Researcher: The target is a DUF6968 family protein from Brevibacterium aurantiacum, possibly just one domain of it. The binder is a nanobody, and both chains are numbered sequentially.

Target sequence: MFTHIFYSHFHGASVRVSMDRPQQQHDGDYYCTVNIQCAKAEVDTSMNAYGVDPFQAIEAAVTIARAQMKHMDPELIVS

Starting nanobody: QVQLQESGGGLVQAGGSLRLSCAASGTTLSRSFAGWYRQAPGKEREFVATIWTDGSTNYADSVKGRFTISRDNAKNTVYLQMNSLKPEDTAVYYCAVLDLYGGVNSYWGQGTQVTVSS

A model of the two together, with the target as the first chain:
């Protein structure tokens, strides 16, 4: 599991981003589960990102994670 | 800027071994996701291997048991150890890296040629 913690100035609280390692589906495609948690904001959301190979699933998961981090703190610099 | 430099390719006889290196700058590989792809002439790019931030790995079925991906965080370098090489492994090998703060796209090297002769 990958875990990243950052502070959201918008919510005045720490936010946890987590990603599970790529898992293979029955059809052969891969997915990664992305989770966003912030107790103070009452956020605990999980989403799956998909790809035809493990690295493609990781790329999709990072895209989702970046979007969720920006949503949790619009002033956050993610690049 | 993130830069990736592959090296270690070359000509080798079937049954031989090569070790590819991908040296990274402008990003920290210990917090990044890394992988290797390959492309043979006239074929689509094919996934080879990936390494997770915790060091866990995934491989294409065609290379399992013969290839090993690894990372040296002190040297900021990803490796691909290729053993028991076959002519079918002939391709340009590309390193790819992605991190959470690196922007919207993964970063790719320019590739290194591996040629396996019988």
């Amino acid at each position: 599991m990958f875990t990243h913690i950052f502070y959201s100035h918008f919510h005045g609280a720490s936010v946890r981003v987590s990603m599970d390692r790529p898992q293979q589906q029955h059809d052969g495609d891969y997915y990664c589960t992305v989770n966003i948690q912030c107790a103070k904001a009452e956020v605990d959301t999980s989403m799956n990102a998909y790809g035809v190979d493990p690295f493609q699933a990781i790329e999709a998961a990072v895209t989702i994670a970046r979007a969720q981090m920006k949503h949790m703190d619009p002033e956050l610099i993610v690049s | 800027q993130v830069q990736l430099q592959e090296s270690g390719g070359g000509l080798v006889q079937a049954g031989g071994s090569l070790r590819l290196s991908c040296a990274a700058s402008g990003t920290t590989l210990s917090r990044s996701f890394a992988g290797w792809y390959r492309q043979a002439p006239g074929k689509e790019r094919e996934f080879v291997a990936t390494i997770w931030t915790d060091g866990s790995t995934n491989y294409a079925d065609s290379v399992k048991g013969r290839f090993t991906i690894s990372r040296d965080n002190a040297k900021n370098t990803v490796y691909l150890q290729m053993n028991s090489l076959k002519p079918e492994d002939t391709a340009v090998y590309y390193c790819a890296v992605l991190d959470l703060y690196g922007g919207v796209n993964s970063y790719w090297g320019q590739g290194t040629q591996v040629t396996v002769s019988s």

What is the site like?

Modeller: It combines a helical stretch of the target, from Pro54 to Met69, with strand residues such as Phe2 and Met19 and a loop carrying Arg21 and Pro22. All structures here are computed, and every effect on binding comes from an interface score rather than an experiment.

Researcher: Take p.Gly35Ser in CDR1. The glycine only grazes the target's Phe55.

Modeller: It is predicted to weaken binding greatly. No reliable pose emerges, perhaps because there is little room for a side chain beside Phe55.

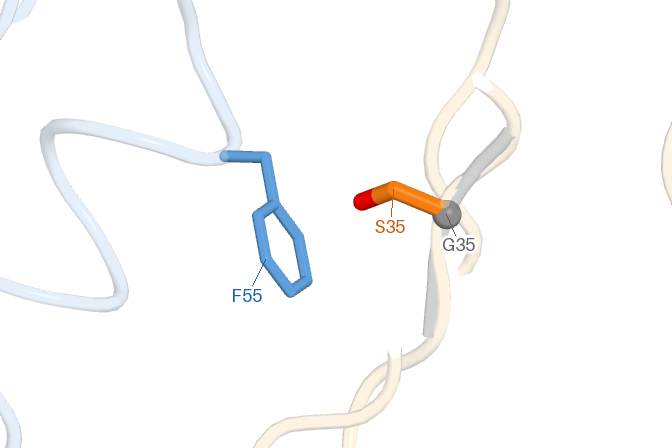
The p.Gly35Ser variant laid onto the earlier pose near Phe55, with the old side chain gray, the new one orange and target residues blue. Here and below, any dashes link polar atoms that lie close in one sampled model; the discussion ignores those that don't recur across predictions.

Researcher: What about p.Thr53Leu + p.Ser106Tyr? Thr53 in CDR2 touches the target's Phe2; Ser106 in CDR3 lies against its Phe55 and hydrogen-bonds to Glu59.

Modeller: The pair is inferior by the score. Both new residues keep those neighbours, but the hydrogen bond goes, and the binder's Phe33 shifts off Phe2, Met19 and Val62. Either substitution could be responsible.

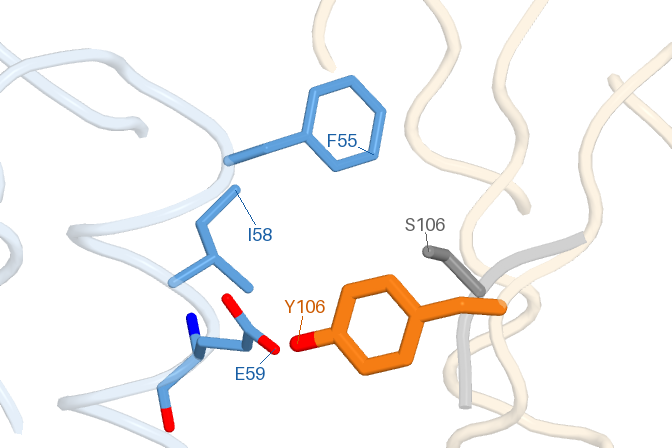
Substitution p.Ser106Tyr near Phe55, Ile58 and Glu59, with the old binder laid onto the new pose.

Researcher: And p.Asn58Phe in CDR2, where the asparagine rests on the target's Pro54?

Modeller: That outperforms the start in silico and becomes the baseline. The ring reaches Arg21 and Pro22 as well as Pro54. Aromatic faces suit proline rings, which probably explains the gain.

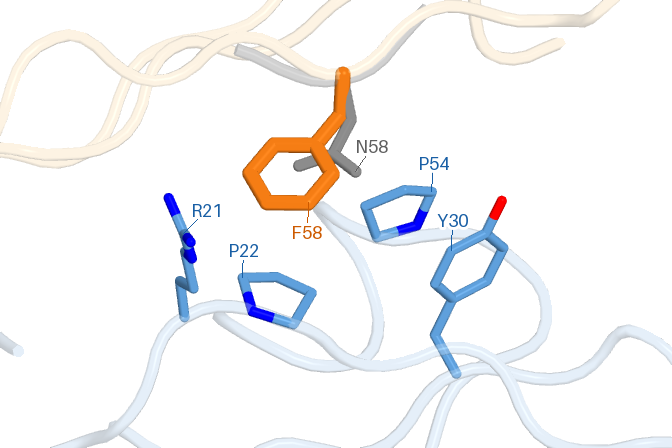
Substitution p.Asn58Phe among Arg21, Pro22, Tyr30 and Pro54.

Researcher: Consider p.Phe33Ile + p.Leu98Phe. Phe33 in CDR1 contacts the target's Phe2, Met19, Ile58 and Val62; Leu98 in CDR3 contacts its Ile58, Glu59 and Val62.

Modeller: This is expected to hurt badly, and the complex cannot be placed with confidence. Reshaping two residues on one hydrophobic patch may spoil the fit.

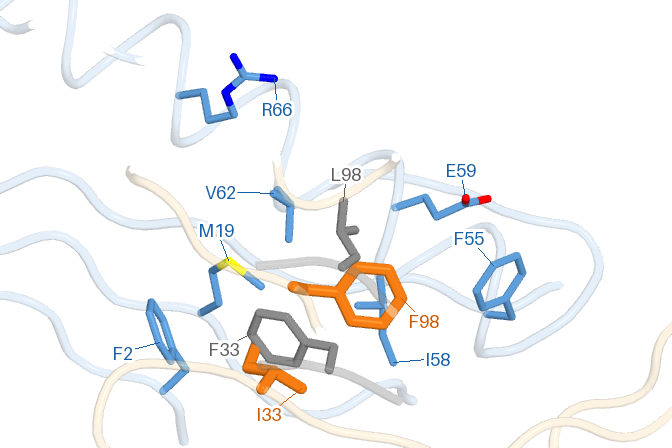
Substitutions p.Phe33Ile + p.Leu98Phe with Phe2, Met19, Ile58 and Val62.

Researcher: How does p.Thr50Asn + p.Leu98Arg fare? Thr50 in CDR2 leans on the target's Phe55, and Leu98 sits on the helix as before.

Modeller: It underperforms severely in silico, again without a trustworthy pose. Both substitutions bring more polar groups to nonpolar surface, a plausible cost.

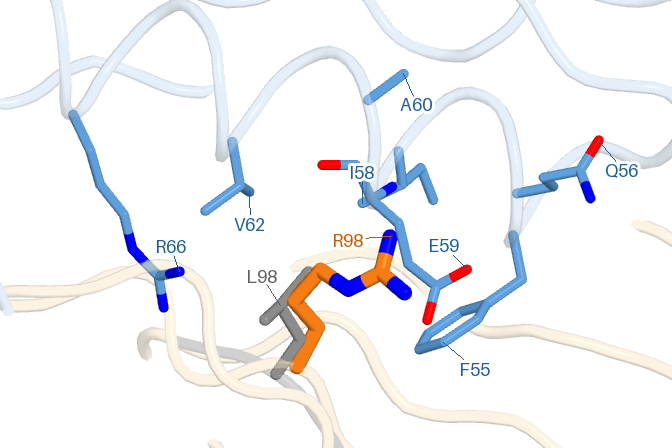
Substitution p.Leu98Arg laid onto the earlier pose, near Ile58, Glu59 and Val62.

Researcher: Then p.Leu100Pro in CDR3? The leucine meets the target's Phe2, His4 and Met69, and its backbone hydrogen-bonds to Arg66.

Modeller: Binding is predicted to weaken. Proline keeps Phe2 and the backbone bond and picks up Val62, but loses His4 and Met69, probably for lack of reach.

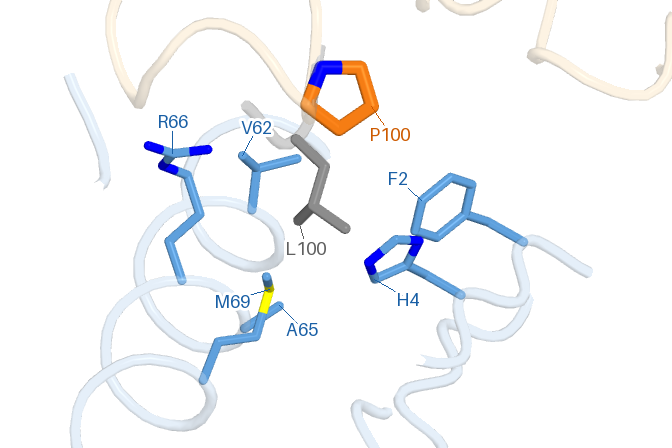
Substitution p.Leu100Pro with Phe2, His4, Val62, Arg66 and Met69.

Researcher: And p.Leu100Ile, replacing that same leucine?

Modeller: By the score it is far inferior. Isoleucine retains Phe2, Met69 and the Arg66 bond while losing His4. Branching nearer the backbone may fit poorly, though the contacts hardly explain so large a drop.

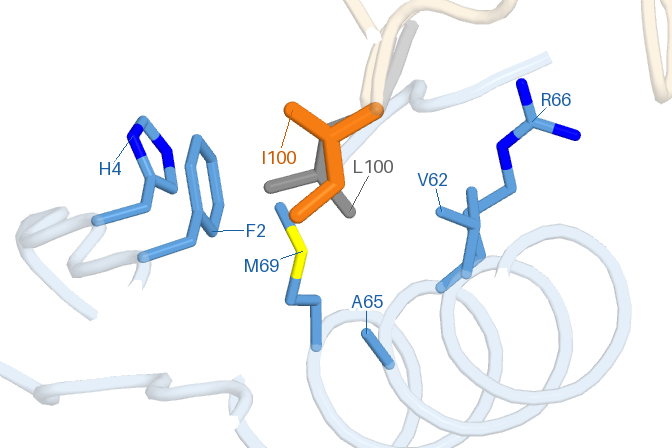
Substitution p.Leu100Ile with Phe2, His4, Arg66 and Met69.

Researcher: What of p.Asp54Glu + p.Ser106Lys? In the baseline, Asp54 in CDR2 just brushes the target's Met1 and Arg21, and Ser106 hydrogen-bonds to its Glu59.

Modeller: Together they are predicted to strengthen binding, and both join Phe58 in the baseline. Glu54 forms a salt bridge with Arg21, and Lys106 with Glu59. The binder's Asn105 also gains contacts. Long, complementary charges probably help, but neither substitution can take the credit alone.

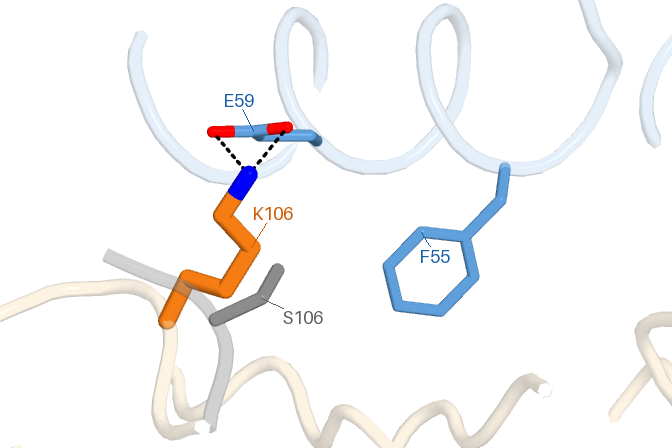
Substitution p.Ser106Lys beside Phe55 and Glu59.

Researcher: Next is p.Asp99Pro + p.Gly102Arg in CDR3. Both old residues hydrogen-bond to the target's Arg66 through their backbones.

Modeller: The variant is expected to hurt considerably. Pro99 keeps its bond, while Arg102 loses it and makes only marginal contact. Proline may constrain the loop, or Arg66 may repel the added positive charge.

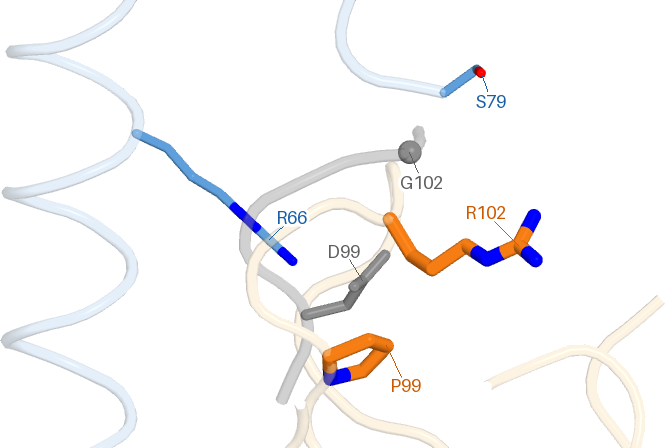
Substitutions p.Asp99Pro + p.Gly102Arg near Arg66 and Ser79.

Researcher: And p.Phe58Asn + p.Lys106Thr? Phe58 now covers the target's Pro22 and Pro54, and Lys106 pairs with its Glu59.

Modeller: That heavily underperforms the baseline in silico. Asn58 loses Pro22, while Thr106 touches Phe55 and offers Glu59 a hydrogen bond instead of a salt bridge. Both losses may contribute.

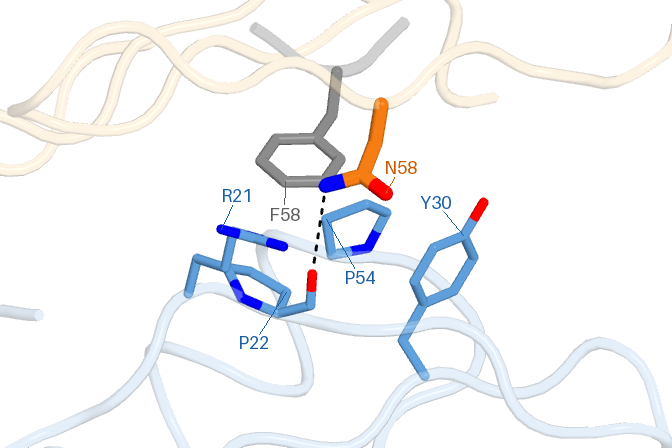
Substitution p.Phe58Asn among Arg21, Pro22, Tyr30 and Pro54.

Researcher: What does p.Phe33Leu do? The ring spans the target's Phe2, Met19, Ile58 and Val62.

Modeller: It is predicted to weaken binding sharply. Leucine retains only Ile58, so it seems too small to bridge the strands and the helix.

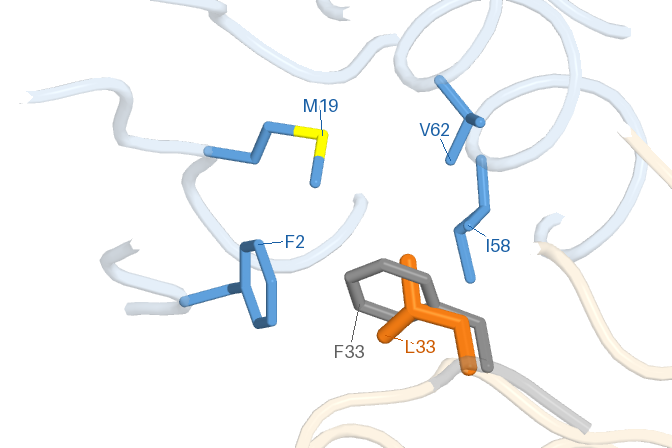
Substitution p.Phe33Leu with Phe2, Met19, Ile58 and Val62.

Researcher: How about p.Phe58Tyr, at the ring on the target's two prolines?

Modeller: The score is about level, so Phe58 stays. Tyrosine keeps both prolines, reaches Tyr30 and hydrogen-bonds to the Pro22 backbone, while the binder's Asn105 loses its contacts. The ring appears to matter more than the hydroxyl.

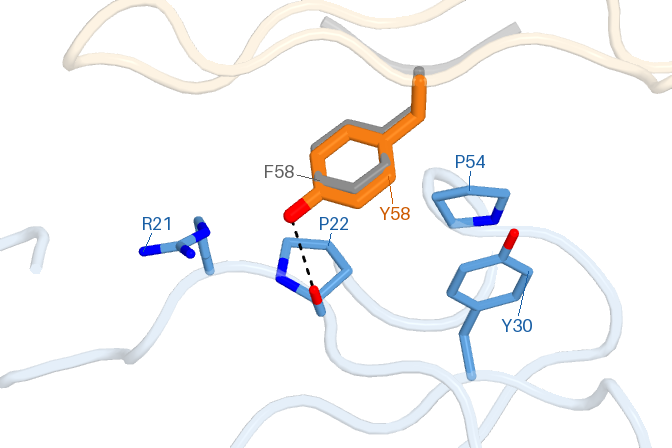
Substitution p.Phe58Tyr among Arg21, Pro22, Tyr30 and Pro54.

Researcher: And p.Asp99Glu, where the backbone bonds to the target's Arg66?

Modeller: It is expected neither to help nor to hurt, and Asp99 remains. The bond persists, presumably because it does not depend on side-chain length.

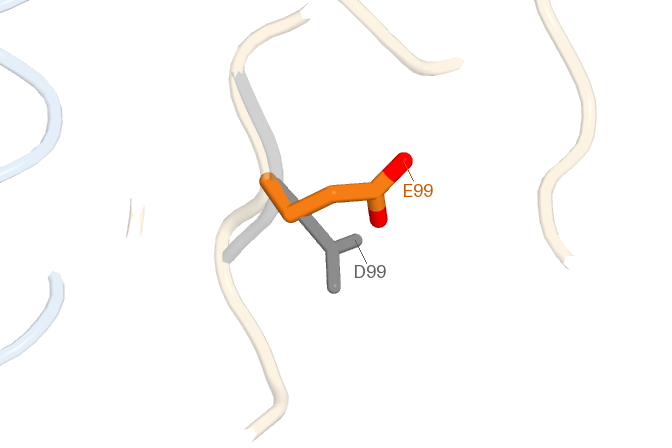
Substitution p.Asp99Glu, with no target residue close enough to draw.

Researcher: Take p.Glu54Asp + p.Leu98Tyr. Glu54 pairs with the target's Arg21, and Leu98 now touches its Phe55, Ile58, Glu59 and Val62.

Modeller: This variant is much inferior by the score. Asp54 still makes the salt bridge, whereas Tyr98 loses Ile58. That suggests the bulky ring fits the helix poorly, although its effect is not isolated.

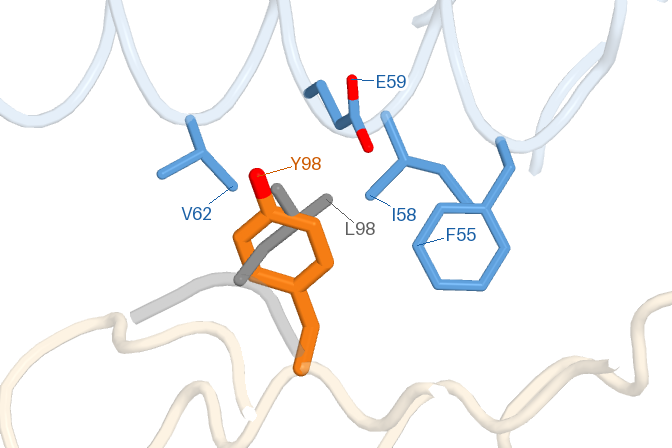
Substitution p.Leu98Tyr against Phe55, Ile58, Glu59 and Val62.

Researcher: What about p.Thr53Ile + p.Gly103Trp? Thr53 contacts the target's Phe2, and Gly103 in CDR3 scarcely meets its Arg66 and Ser79.

Modeller: They are expected to hurt a great deal. Ile53 keeps Phe2, and Trp103 gains Ser79 and a backbone bond to Arg66, but the binder's Asn105 loses Thr63 and Arg66. The loop may be strained; the contacts leave the cause unclear.

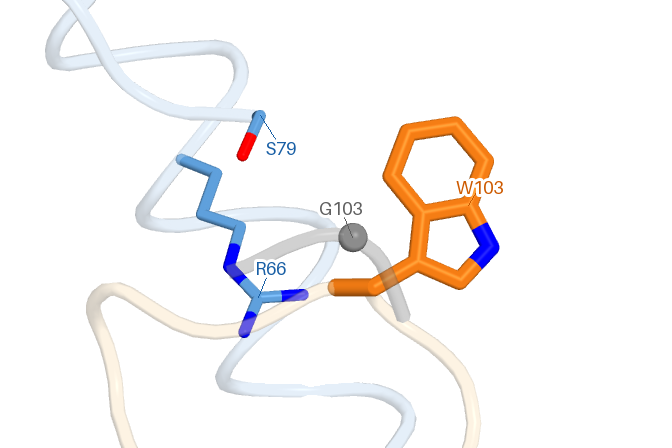
Substitution p.Gly103Trp near Arg66 and Ser79, with the old binder laid onto the new pose.

Researcher: Then p.Asn105Phe in CDR3? The asparagine hydrogen-bonds to the target's Thr63 and lies against Arg66.

Modeller: It underperforms in silico. The ring touches Glu59, Val62 and Arg66, but the Thr63 bond disappears, as do backbone bonds from the binder's Asp99 and Val104 to Arg66. Extra packing apparently cannot replace them.

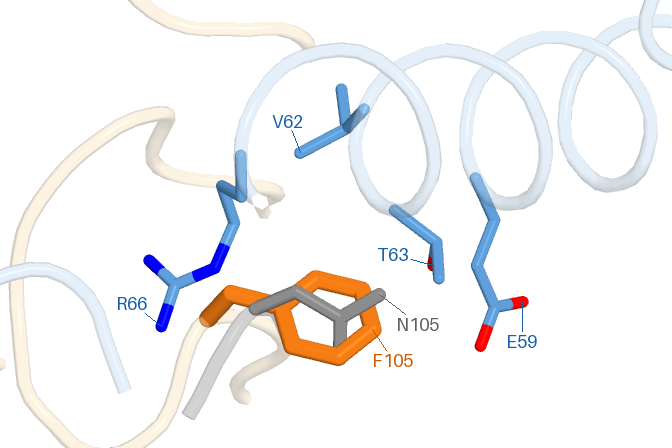
Substitution p.Asn105Phe with Glu59, Val62, Thr63 and Arg66.

Researcher: And p.Phe33Ile alone, replacing the ring between the target's strands and helix?

Modeller: Predicted binding weakens greatly. Isoleucine touches Phe55 and Ile58 but loses Phe2, Met19 and Val62. As with leucine, hydrophobicity without the ring's reach seems insufficient.

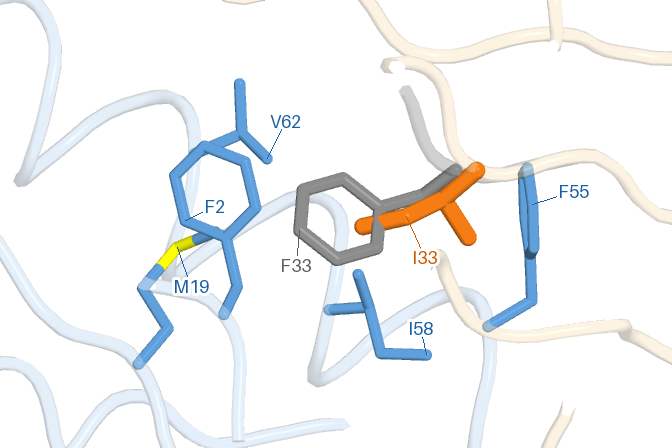
Substitution p.Phe33Ile with Phe2, Met19, Phe55, Ile58 and Val62.

Researcher: Consider p.Gly35Asn + p.Gly102Asp. Gly35 skims the target's Phe55, and the Gly102 backbone bonds to its Arg66.

Modeller: The pair is inferior by a wide margin in the score. Asn35 contacts Phe55 while the binder's Thr50 and Ala96 lose it, suggesting crowding, as with serine. Asp102 loses the Arg66 bond. Since arginine lost it too, glycine's flexibility may matter more there than charge.

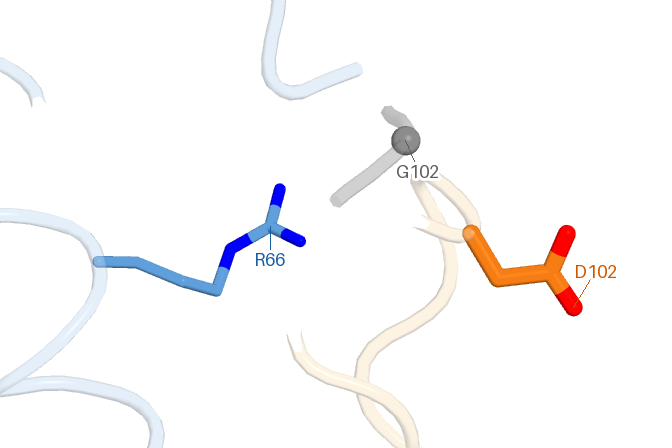
Substitution p.Gly102Asp near Arg66.

Researcher: Which design is best overall?

Modeller: The one carrying p.Asp54Glu + p.Asn58Phe + p.Ser106Lys. It is far superior to the start by the score, with a confidently predicted interface.

Final nanobody: QVQLQESGGGLVQAGGSLRLSCAASGTTLSRSFAGWYRQAPGKEREFVATIWTEGSTFYADSVKGRFTISRDNAKNTVYLQMNSLKPEDTAVYYCAVLDLYGGVNKYWGQGTQVTVSS

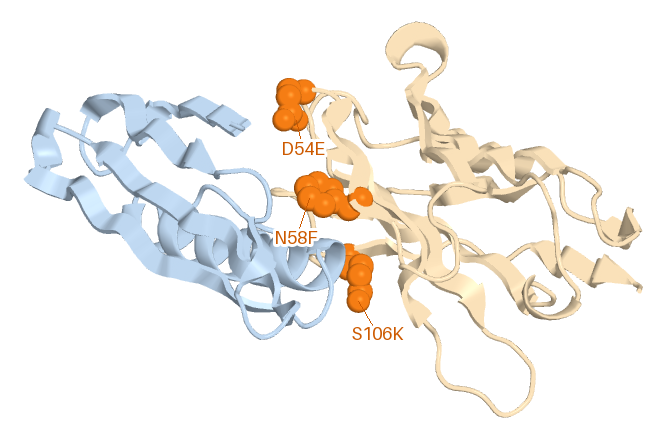
The whole final complex, with the target pale blue, the binder pale orange and the side chains that differ from the start as orange spheres.

Researcher: So what does this target want from a binder?

Modeller: The predictions favor a closely fitted hydrophobic centre. The binder's Phe33 spans the target's Phe2, Met19, Ile58 and Val62, beside an unvaried Trp52. Leucine suits position 100 and probably 98, though 98 changes only in pairs. Glycine at 35 appears to leave room for the target's Phe55.

Around that centre, they favor phenylalanine or tyrosine at binder position 58 over the target's prolines, and, as a pair, Glu54 facing Arg21 and Lys106 facing Glu59. The CDR3 backbone should keep its hydrogen bonds to Arg66, with Asn105 bonding to Thr63; either acid serves at 99.

They argue against aliphatic replacements at 33, side chains at 35, proline or isoleucine at 100 and phenylalanine at 105. Less certainly, they disfavor rings or charge at 98, larger hydrophobic residues at 53, and replacing the glycines at 102 and 103.